The target is a TIGR03667 family PPOX class F420-dependent oxidoreductase from Nocardia.

Target sequence: MTQTQVVDTGTEFGAHVADRLTGEAVVWLTTVGRSGTPQPNPVWFLWHEGEFLVFSLPDQAKLRNIAGNPRVSLNLNSTAEGGEVAVLTGTARLDDTGADATEIDLYTKKYREAMTHINYTPEKFFAEYNALIRITPDRLRGF

Starting minibinder sequence: SSSEERAKFVISELEKAFEENGGDGSKKAKIFKRLLDNFKEHLIDKGLKFSKKDRAIFILILQDFQ

Modelled complex:
Amino acid sequence: MTQTQVVDTGTEFGAHVADRLTGEAVVWLTTVGRSGTPQPNPVWFLWHEGEFLVFSLPDQAKLRNIAGNPRVSLNLNSTAEGGEVAVLTGTARLDDTGADATEIDLYTKKYREAMTHINYTPEKFFAEYNALIRITPDRLRGF
Amino acid sequence: SSSEERAKFVISELEKAFEENGGDGSKKAKIFKRLLDNFKEHLIDKGLKFSKKDRAIFILILQDFQ
């Protein structure tokens, strides 16, 4: 039985989505709390080795939602005309062991300019945004 | 200019979000206030221009106002 990657770069669509996940600054993370109401939030993220890394301030609603229900949806922005649709579902977990040095370096390279504009060093950023969410996708749909 | 209008709108929206959700003196509220003030200074230093790169900063601040 052949394993298929969720973001399948062997297809034109999957390759395009992979490029977007590498280059785009924001993804919409939807979590669900005890009320059952889906709560979409735009977040910074790193796409690395088939999963998403999201760093959060502690004590946030999204962290409590994930702790109670690890099922999440992620989507990129469409164009104004409804093109470029990409939606993933997956499973989130809170990782208290932290990101490794490669992951920190890649995330920092992605967001360094933005961090500078709001007076963050990378060290201060990760000291404050110290809650790591890892999300393993299980389905991609779009066009 | 539309860039200036967008910068003013973004600043106003962040100030409203802080007043509604972050004004309780908590550690989180203090971080939000600091980031809000730094972002305002950044935009003002640019002449109230709001670029594509600034959208990601706005999003970081807002992602944790819940």
């Amino acid at each position: 039985m052949t394993q298929t990657q969720v973001v399948d770069t062997g297809t034109e669509f999957g390759a395009h989505v992979a490029d977007r996940l590498t280059g785009e600054a924001v993804v919409w993370l939807t979590t669900v709390g005890r009320s059952g109401t889906p709560q979409p939030n735009p977040v910074w993220f790193l796409w690395h080795e088939g999963e998403f890394l999201v760093f959060s301030l502690p004590d946030q609603a999204k962290l409590r939602n994930i702790a109670g229900n690890p099922r999440v949806s992620l989507n990129l922005n469409s164009t104004a005309e409804g093109g470029e649709v990409a939606v993933l579902t997956g499973t989130a977990r809170l990782d208290d062991t932290g990101a490794d040095a490669t992951e920190i370096d890649l995330y920092t390279k992605k967001y360094r300019e933005a961090m500078t504009h709001i007076n963050y060093t990378p060290e201060k950023f990760f000291a404050e945004y110290n809650a790591l969410i890892r999300i393993t996708p299980d389905r991609l749909r779009g066009f | 200019s539309s860039s200036e209008e967008r910068a003013k709108f973004v600043i106003s929206e962040l100030e409203k979000a802080f007043e509604e959700n972050g004004g309780d003196g908590s550690k989180k509220a203090k971080i939000f206030k600091r980031l809000l003030d730094n972002f305002k200074e950044h935009l003002i230093d640019k002449g109230l221009k709001f670029s594509k790169k600034d959208r990601a900063i706005f999003i970081l601040i807002l992602q944790d106002f819940q």

Every structure and binding outcome here is a prediction from modeled complexes, and none has been measured.

Mutant I57V shows enhanced predicted binding to the target. Binder position 57 sits in helix 3, where isoleucine and valine both rest against the target's A114, H117 and I118. The differences appear nearby: the binder's L35 now reaches target I118, and its H42 and D54 form hydrogen bonds to target H117, although its K53 loses a salt bridge to target E113. Trimming one carbon plausibly lets the binder settle closer to this patch. I57V becomes the incumbent.

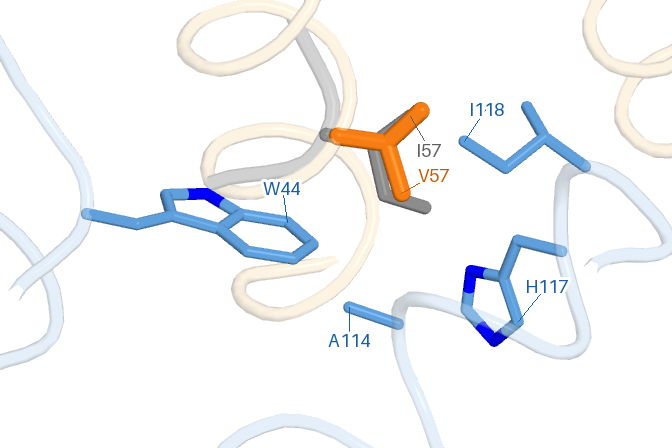
I57V with target W44, A114, H117 and I118, showing the old side chain in gray, the new one in orange and the target residues in blue. Throughout, dashed lines are the polar contacts of just the one model drawn; the discussion ignores those that don't recur across predictions.

According to the structural model, adding L35I decreases binding. Either side chain at this helix 2 position touches the target's I118 and Y120. With isoleucine, the binder's K53 regains its salt bridge to target E113, but its V57 loses contact with target H117. Branching closer to the backbone may nudge the helices out of their snug fit, and the incumbent keeps L35.

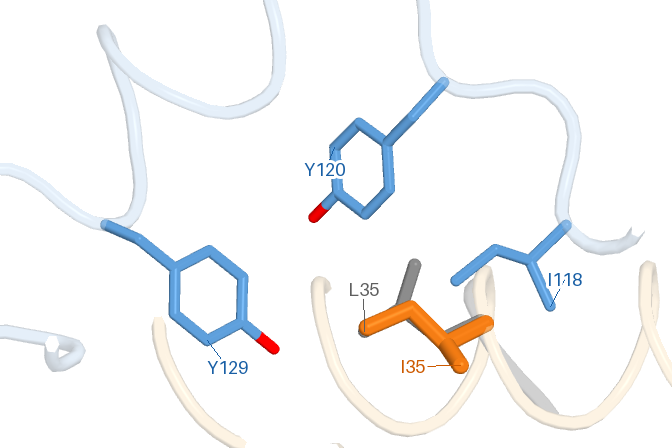
L35I beside the target's I118, Y120 and Y129.

I31M seems to hurt predicted binding badly. In the incumbent, I31 of helix 2 lies against the target's L57 and E128. With methionine, the binder has no reliable modeled placement, so there are no new contacts to inspect. A longer, more flexible chain may be a poor substitute for compact isoleucine here. The mutation is dropped.

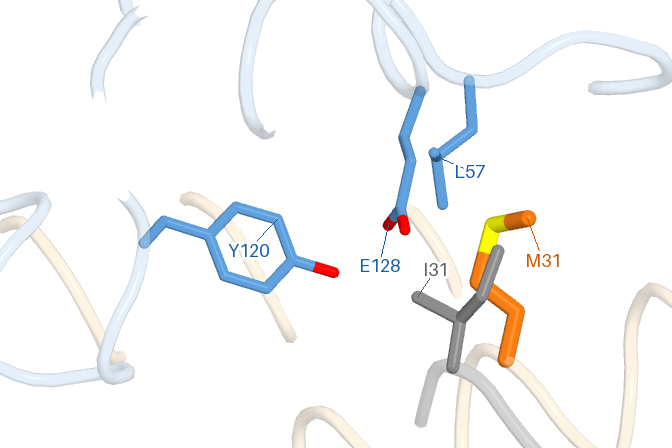
I31M with target residues L57, Y120 and E128.

Mutant I31V has diminished predicted binding. Valine still touches the target's L57 but no longer reaches its E128, and the binder's V57 comes away from target I118. With both a shorter and a longer replacement faring worse, position 31 appears to need isoleucine's particular size and shape. I31 stays.

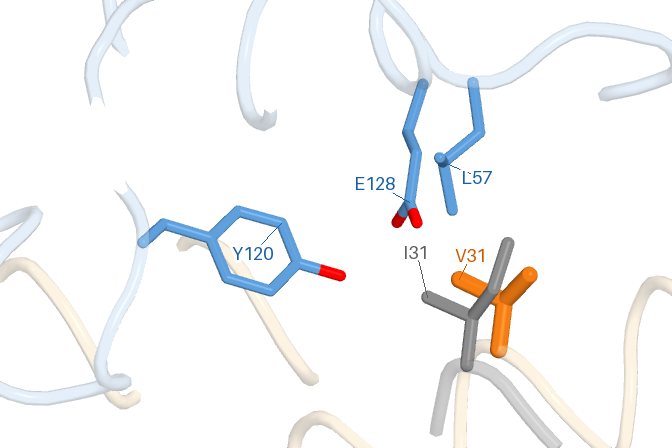
I31V with target residues L57, Y120 and E128.

In the model, D54T sharply decreases binding. The incumbent's D54, in helix 3, makes a hydrogen bond to the target's H117, while the threonine mutant yields no trustworthy complex. Threonine lacks aspartate's charge and some of its reach, which could spoil that pairing. The starting design manages without this bond, though, so its loss may not be the whole explanation. D54 is retained.

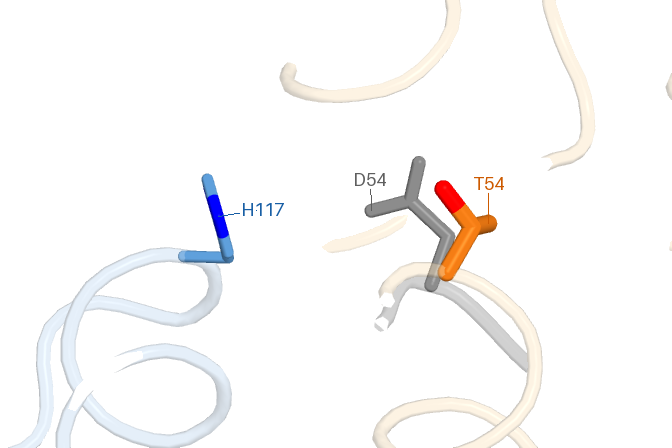
D54T next to the target's H117.

I59G appears to do serious harm to predicted binding. The binder's I59 extends from helix 3 onto a nonpolar patch formed by the target's V26, P42 and V43. Glycine has no side chain to cover that patch and also tends to destabilize helices. Either effect could explain why the mutant cannot be placed with confidence. The incumbent is unchanged.

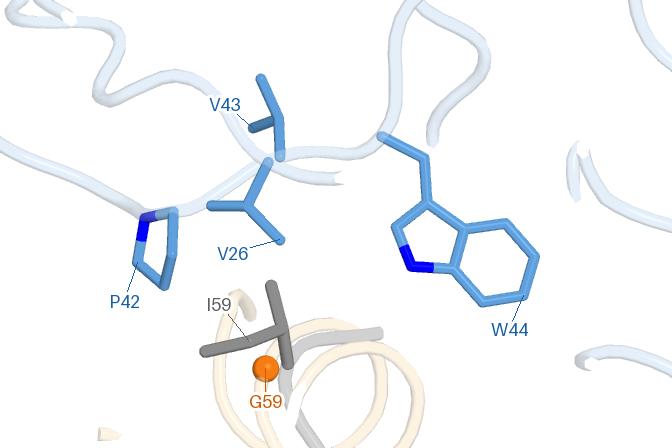
I59G with the target's V26, P42, V43 and W44.

For mutant A56T, computed binding is diminished. The binder's A56, in helix 3, touches the target's W44 and hydrogen-bonds to it through the backbone. Threonine keeps both interactions and also reaches target A25 and Y111, while the backbone of binder Q63 gains a hydrogen bond to target N41. These added contacts do not explain the decline. Crowding, or threonine's weaker preference for helices, might be responsible. A56 stays.

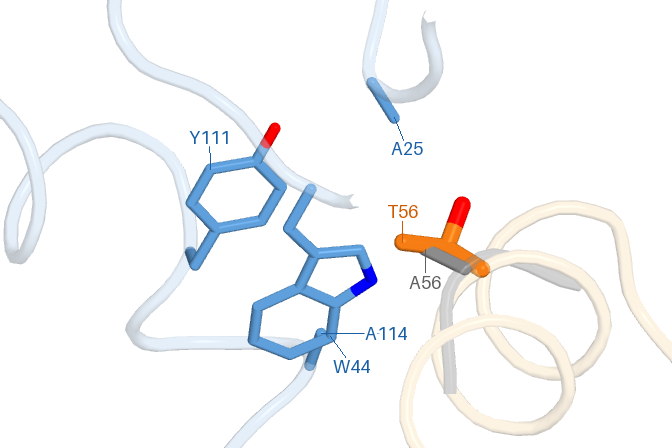
A56T among target residues A25, W44, Y111 and A114.

The structural model has K53T increasing binding. In the incumbent, this helix 3 lysine leans on the target's E113 without forming a salt bridge. Threonine makes a hydrogen bond to that glutamate and nestles against it, along with target A114 and H117. A short side chain carrying both a hydroxyl and a methyl group seems to suit this partly polar surface better than a long, mobile one. The incumbent is now I57V/K53T.

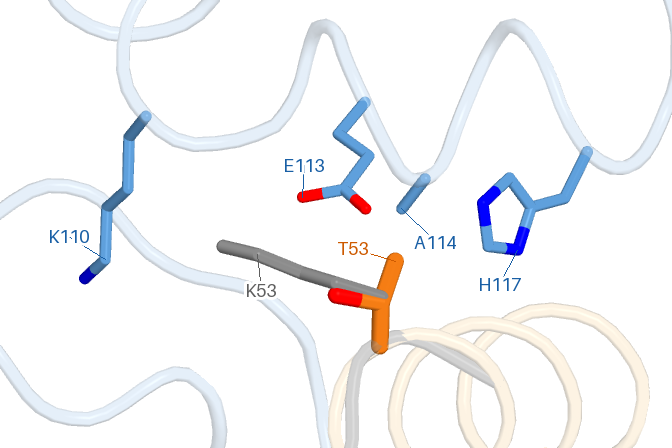
K53T alongside the target's K110, E113, A114 and H117.

V57L looks very damaging to predicted binding. The binder's V57 fits against the target's A114, H117 and I118, whereas leucine leaves the model without a dependable arrangement of the two proteins. Valine now ranks above both isoleucine and leucine at this position. The likely reading is that space is tight, so an extra carbon is unwelcome, especially when the branch sits farther from the backbone. V57 is kept.

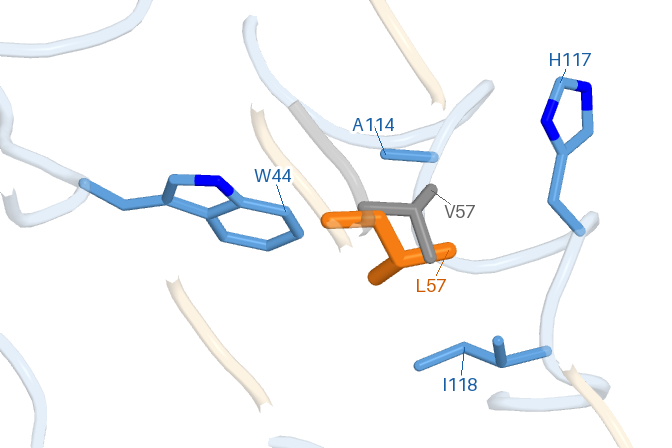
Binder mutation V57L with target W44, A114, H117 and I118.

Mutant F39N shows greatly diminished binding in the prediction. The binder's F39, in helix 2, lays its ring against the target's I118. Asparagine is smaller and polar, and the mutant's position on the target is too uncertain to interpret. Losing hydrophobic cover for that isoleucine is a reasonable explanation, though the ring might also support the binder's own fold. The incumbent holds.

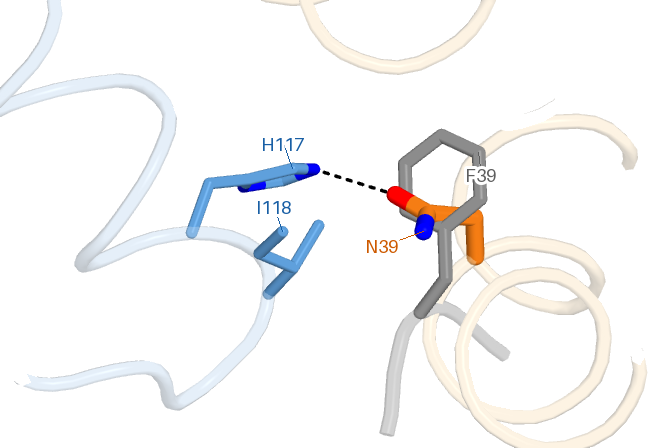
F39N near the target's H117 and I118.

According to the model, F65M decreases binding by a wide margin. F65, at the end of the binder's helix 3, rests on the target's L57. Methionine gives up that contact and only grazes target Q60, and the binder's K28 loses its hydrogen bond to the same glutamine. A flexible chain apparently cannot stand in for the broad aromatic face against this target loop, so F65 remains.

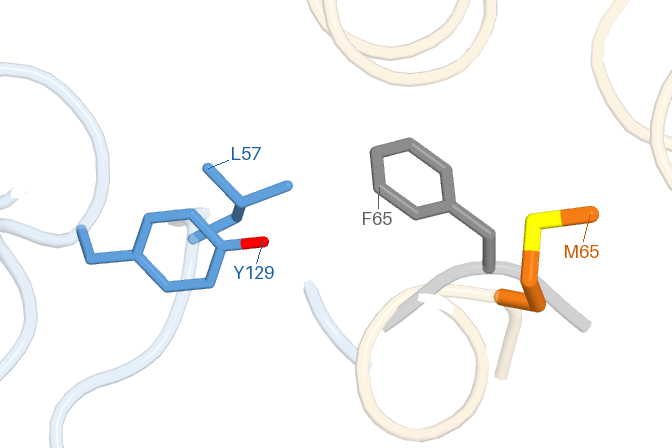
F65M with target residues L57 and Y129.

L60K seems to hurt modeled binding severely. The binder's L60, in helix 3, sits among the target's aromatic W44, F125 and Y129, and lysine occupies the same site. Around it, binder Q63 and D64 gain contacts with target P42 and Y129, respectively. However, binder V57 leaves target I118, and hydrogen bonds disappear from binder K28 to target Q60 and from binder Q63 to the backbone of target W44. The main cost is probably that of pulling a charged group out of water into a hydrophobic pocket. L60 is retained.

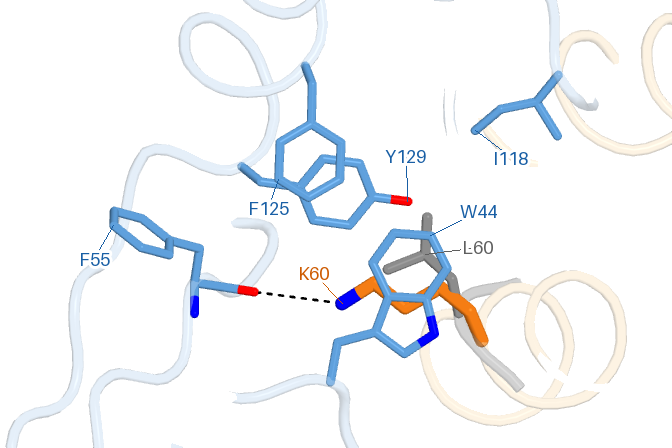
L60K among the target's W44, F55, I118, F125 and Y129.

With mutant T53R, predicted binding is much diminished. Arginine forms a salt bridge with the target's E113 but gives up threonine's contacts with target A114 and H117. Both lysine and arginine trail threonine here, which suggests that a close fit to this target helix matters more than an opposite charge. Exposed salt bridges often contribute little, because water already satisfies both partners. T53 stays in the incumbent.

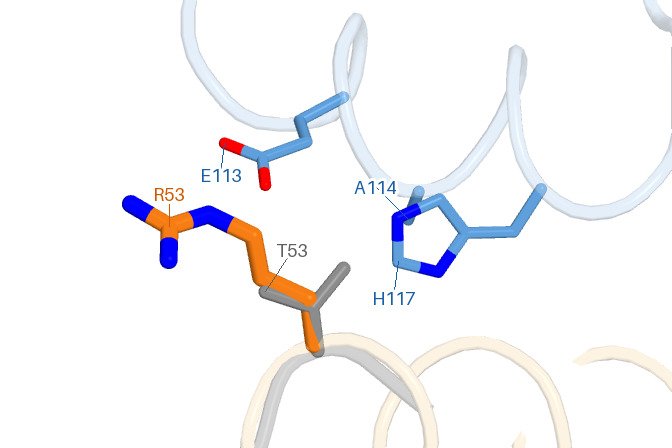
T53R beside target E113, A114 and H117.

The model indicates that F65I decreases binding. Like methionine, isoleucine loses the contact with the target's L57 and merely brushes its Q60, and the hydrogen bond from binder K28 to that glutamine goes too. New contacts from binder A56 to target W44 and from binder D64 to target S56 may soften the loss. Hydrophobicity alone seems insufficient at position 65, and the phenylalanine is kept.

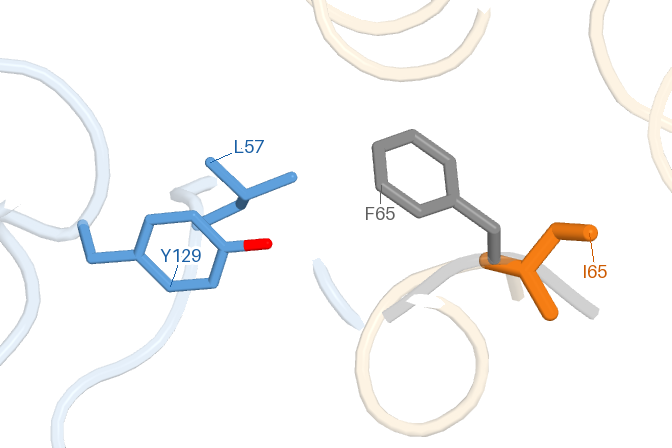
F65I with target residues L57 and Y129.

F39W seems to make little difference to predicted binding. Tryptophan covers the target's I118 much as phenylalanine does. Elsewhere, binder I59 picks up a contact with target W44, and binder K28 drops its hydrogen bond to target Q60. Set beside F39N, this suggests that position 39 needs a large hydrophobic surface, which either aromatic residue can supply. With no clear gain, the incumbent keeps F39.

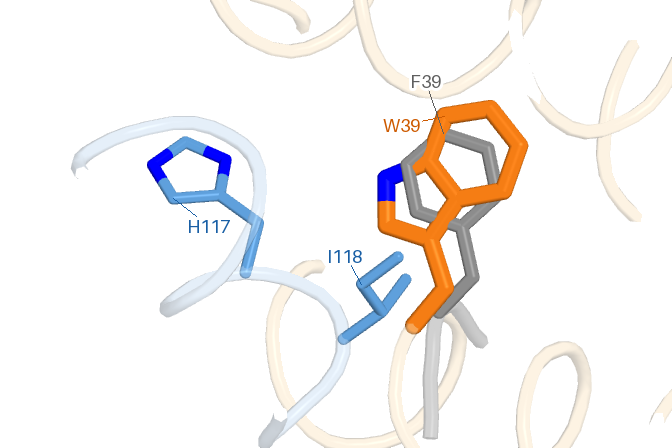
F39W near the target's H117 and I118.

Mutant D64I shows greatly enhanced predicted binding. The binder's D64, in helix 3, looks well connected: it hydrogen-bonds to the target's S56 and the backbone of its L57, touches target L57 and Q60, and forms a salt bridge with target K62. Isoleucine simply lies against target L57 and makes a backbone hydrogen bond to target Q60. Next door, binder Q63 shifts from the target's V43 and W44 toward its N41 and P42, and binder K28 loses its bond to target Q60.

Aspartate's polar interactions may barely repay the cost of stripping water from its charge, whereas isoleucine gives the target's leucine a nonpolar partner without that penalty. D64I joins the incumbent.

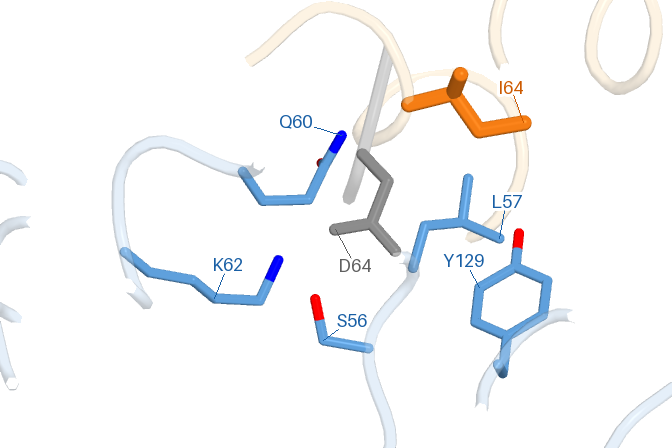
D64I with the target's S56, L57, Q60, K62 and Y129.

The best design in the series is K53T/I57V/D64I. Its predicted binding is far better than that of the starting design, and its interface is modeled with confidence.

Final sequence: SSSEERAKFVISELEKAFEENGGDGSKKAKIFKRLLDNFKEHLIDKGLKFSKTDRAVFILILQIFQ

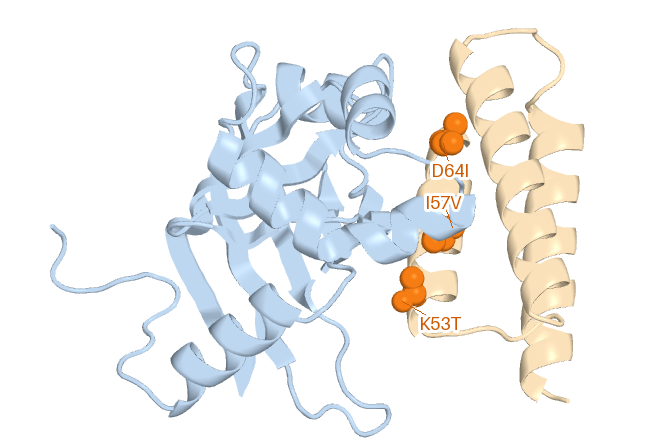
The whole final complex, with the target in pale blue, the binder in pale orange and the side chains changed by K53T/I57V/D64I as orange spheres.

Against this target, the predictions favor a closely fitted, largely hydrophobic face built from binder helices 2 and 3. Along the target's stretch from E113 to I118, they prefer compact side chains, with threonine at binder position 53 and valine at 57. Around these, they favor aspartate at 54 to pair with target H117, an aromatic ring at 39 and leucine at 35 to cover target I118, and isoleucine at 31. The binder's R34, N38 and H42 add modeled polar contacts along helix 2, though no mutant tests them.

Further along helix 3, the predictions favor a small alanine at 56 beside target W44, isoleucine at 59 over target P42, and leucine at 60 in the target's aromatic pocket. Near the target's L57, they prefer isoleucine to aspartate at binder position 64. Phenylalanine is the best residue tried at 65, although it is not among the final design's modeled contacts.

The changes to avoid, as predicted, are long positive side chains at 53, extra bulk at 56 or 57, a charge at 60, and the removal of hydrophobic surface at 39 or 59. Even conservative swaps at 31 and 35 cost predicted binding, so the shape of a side chain appears to deserve as much attention as its chemistry.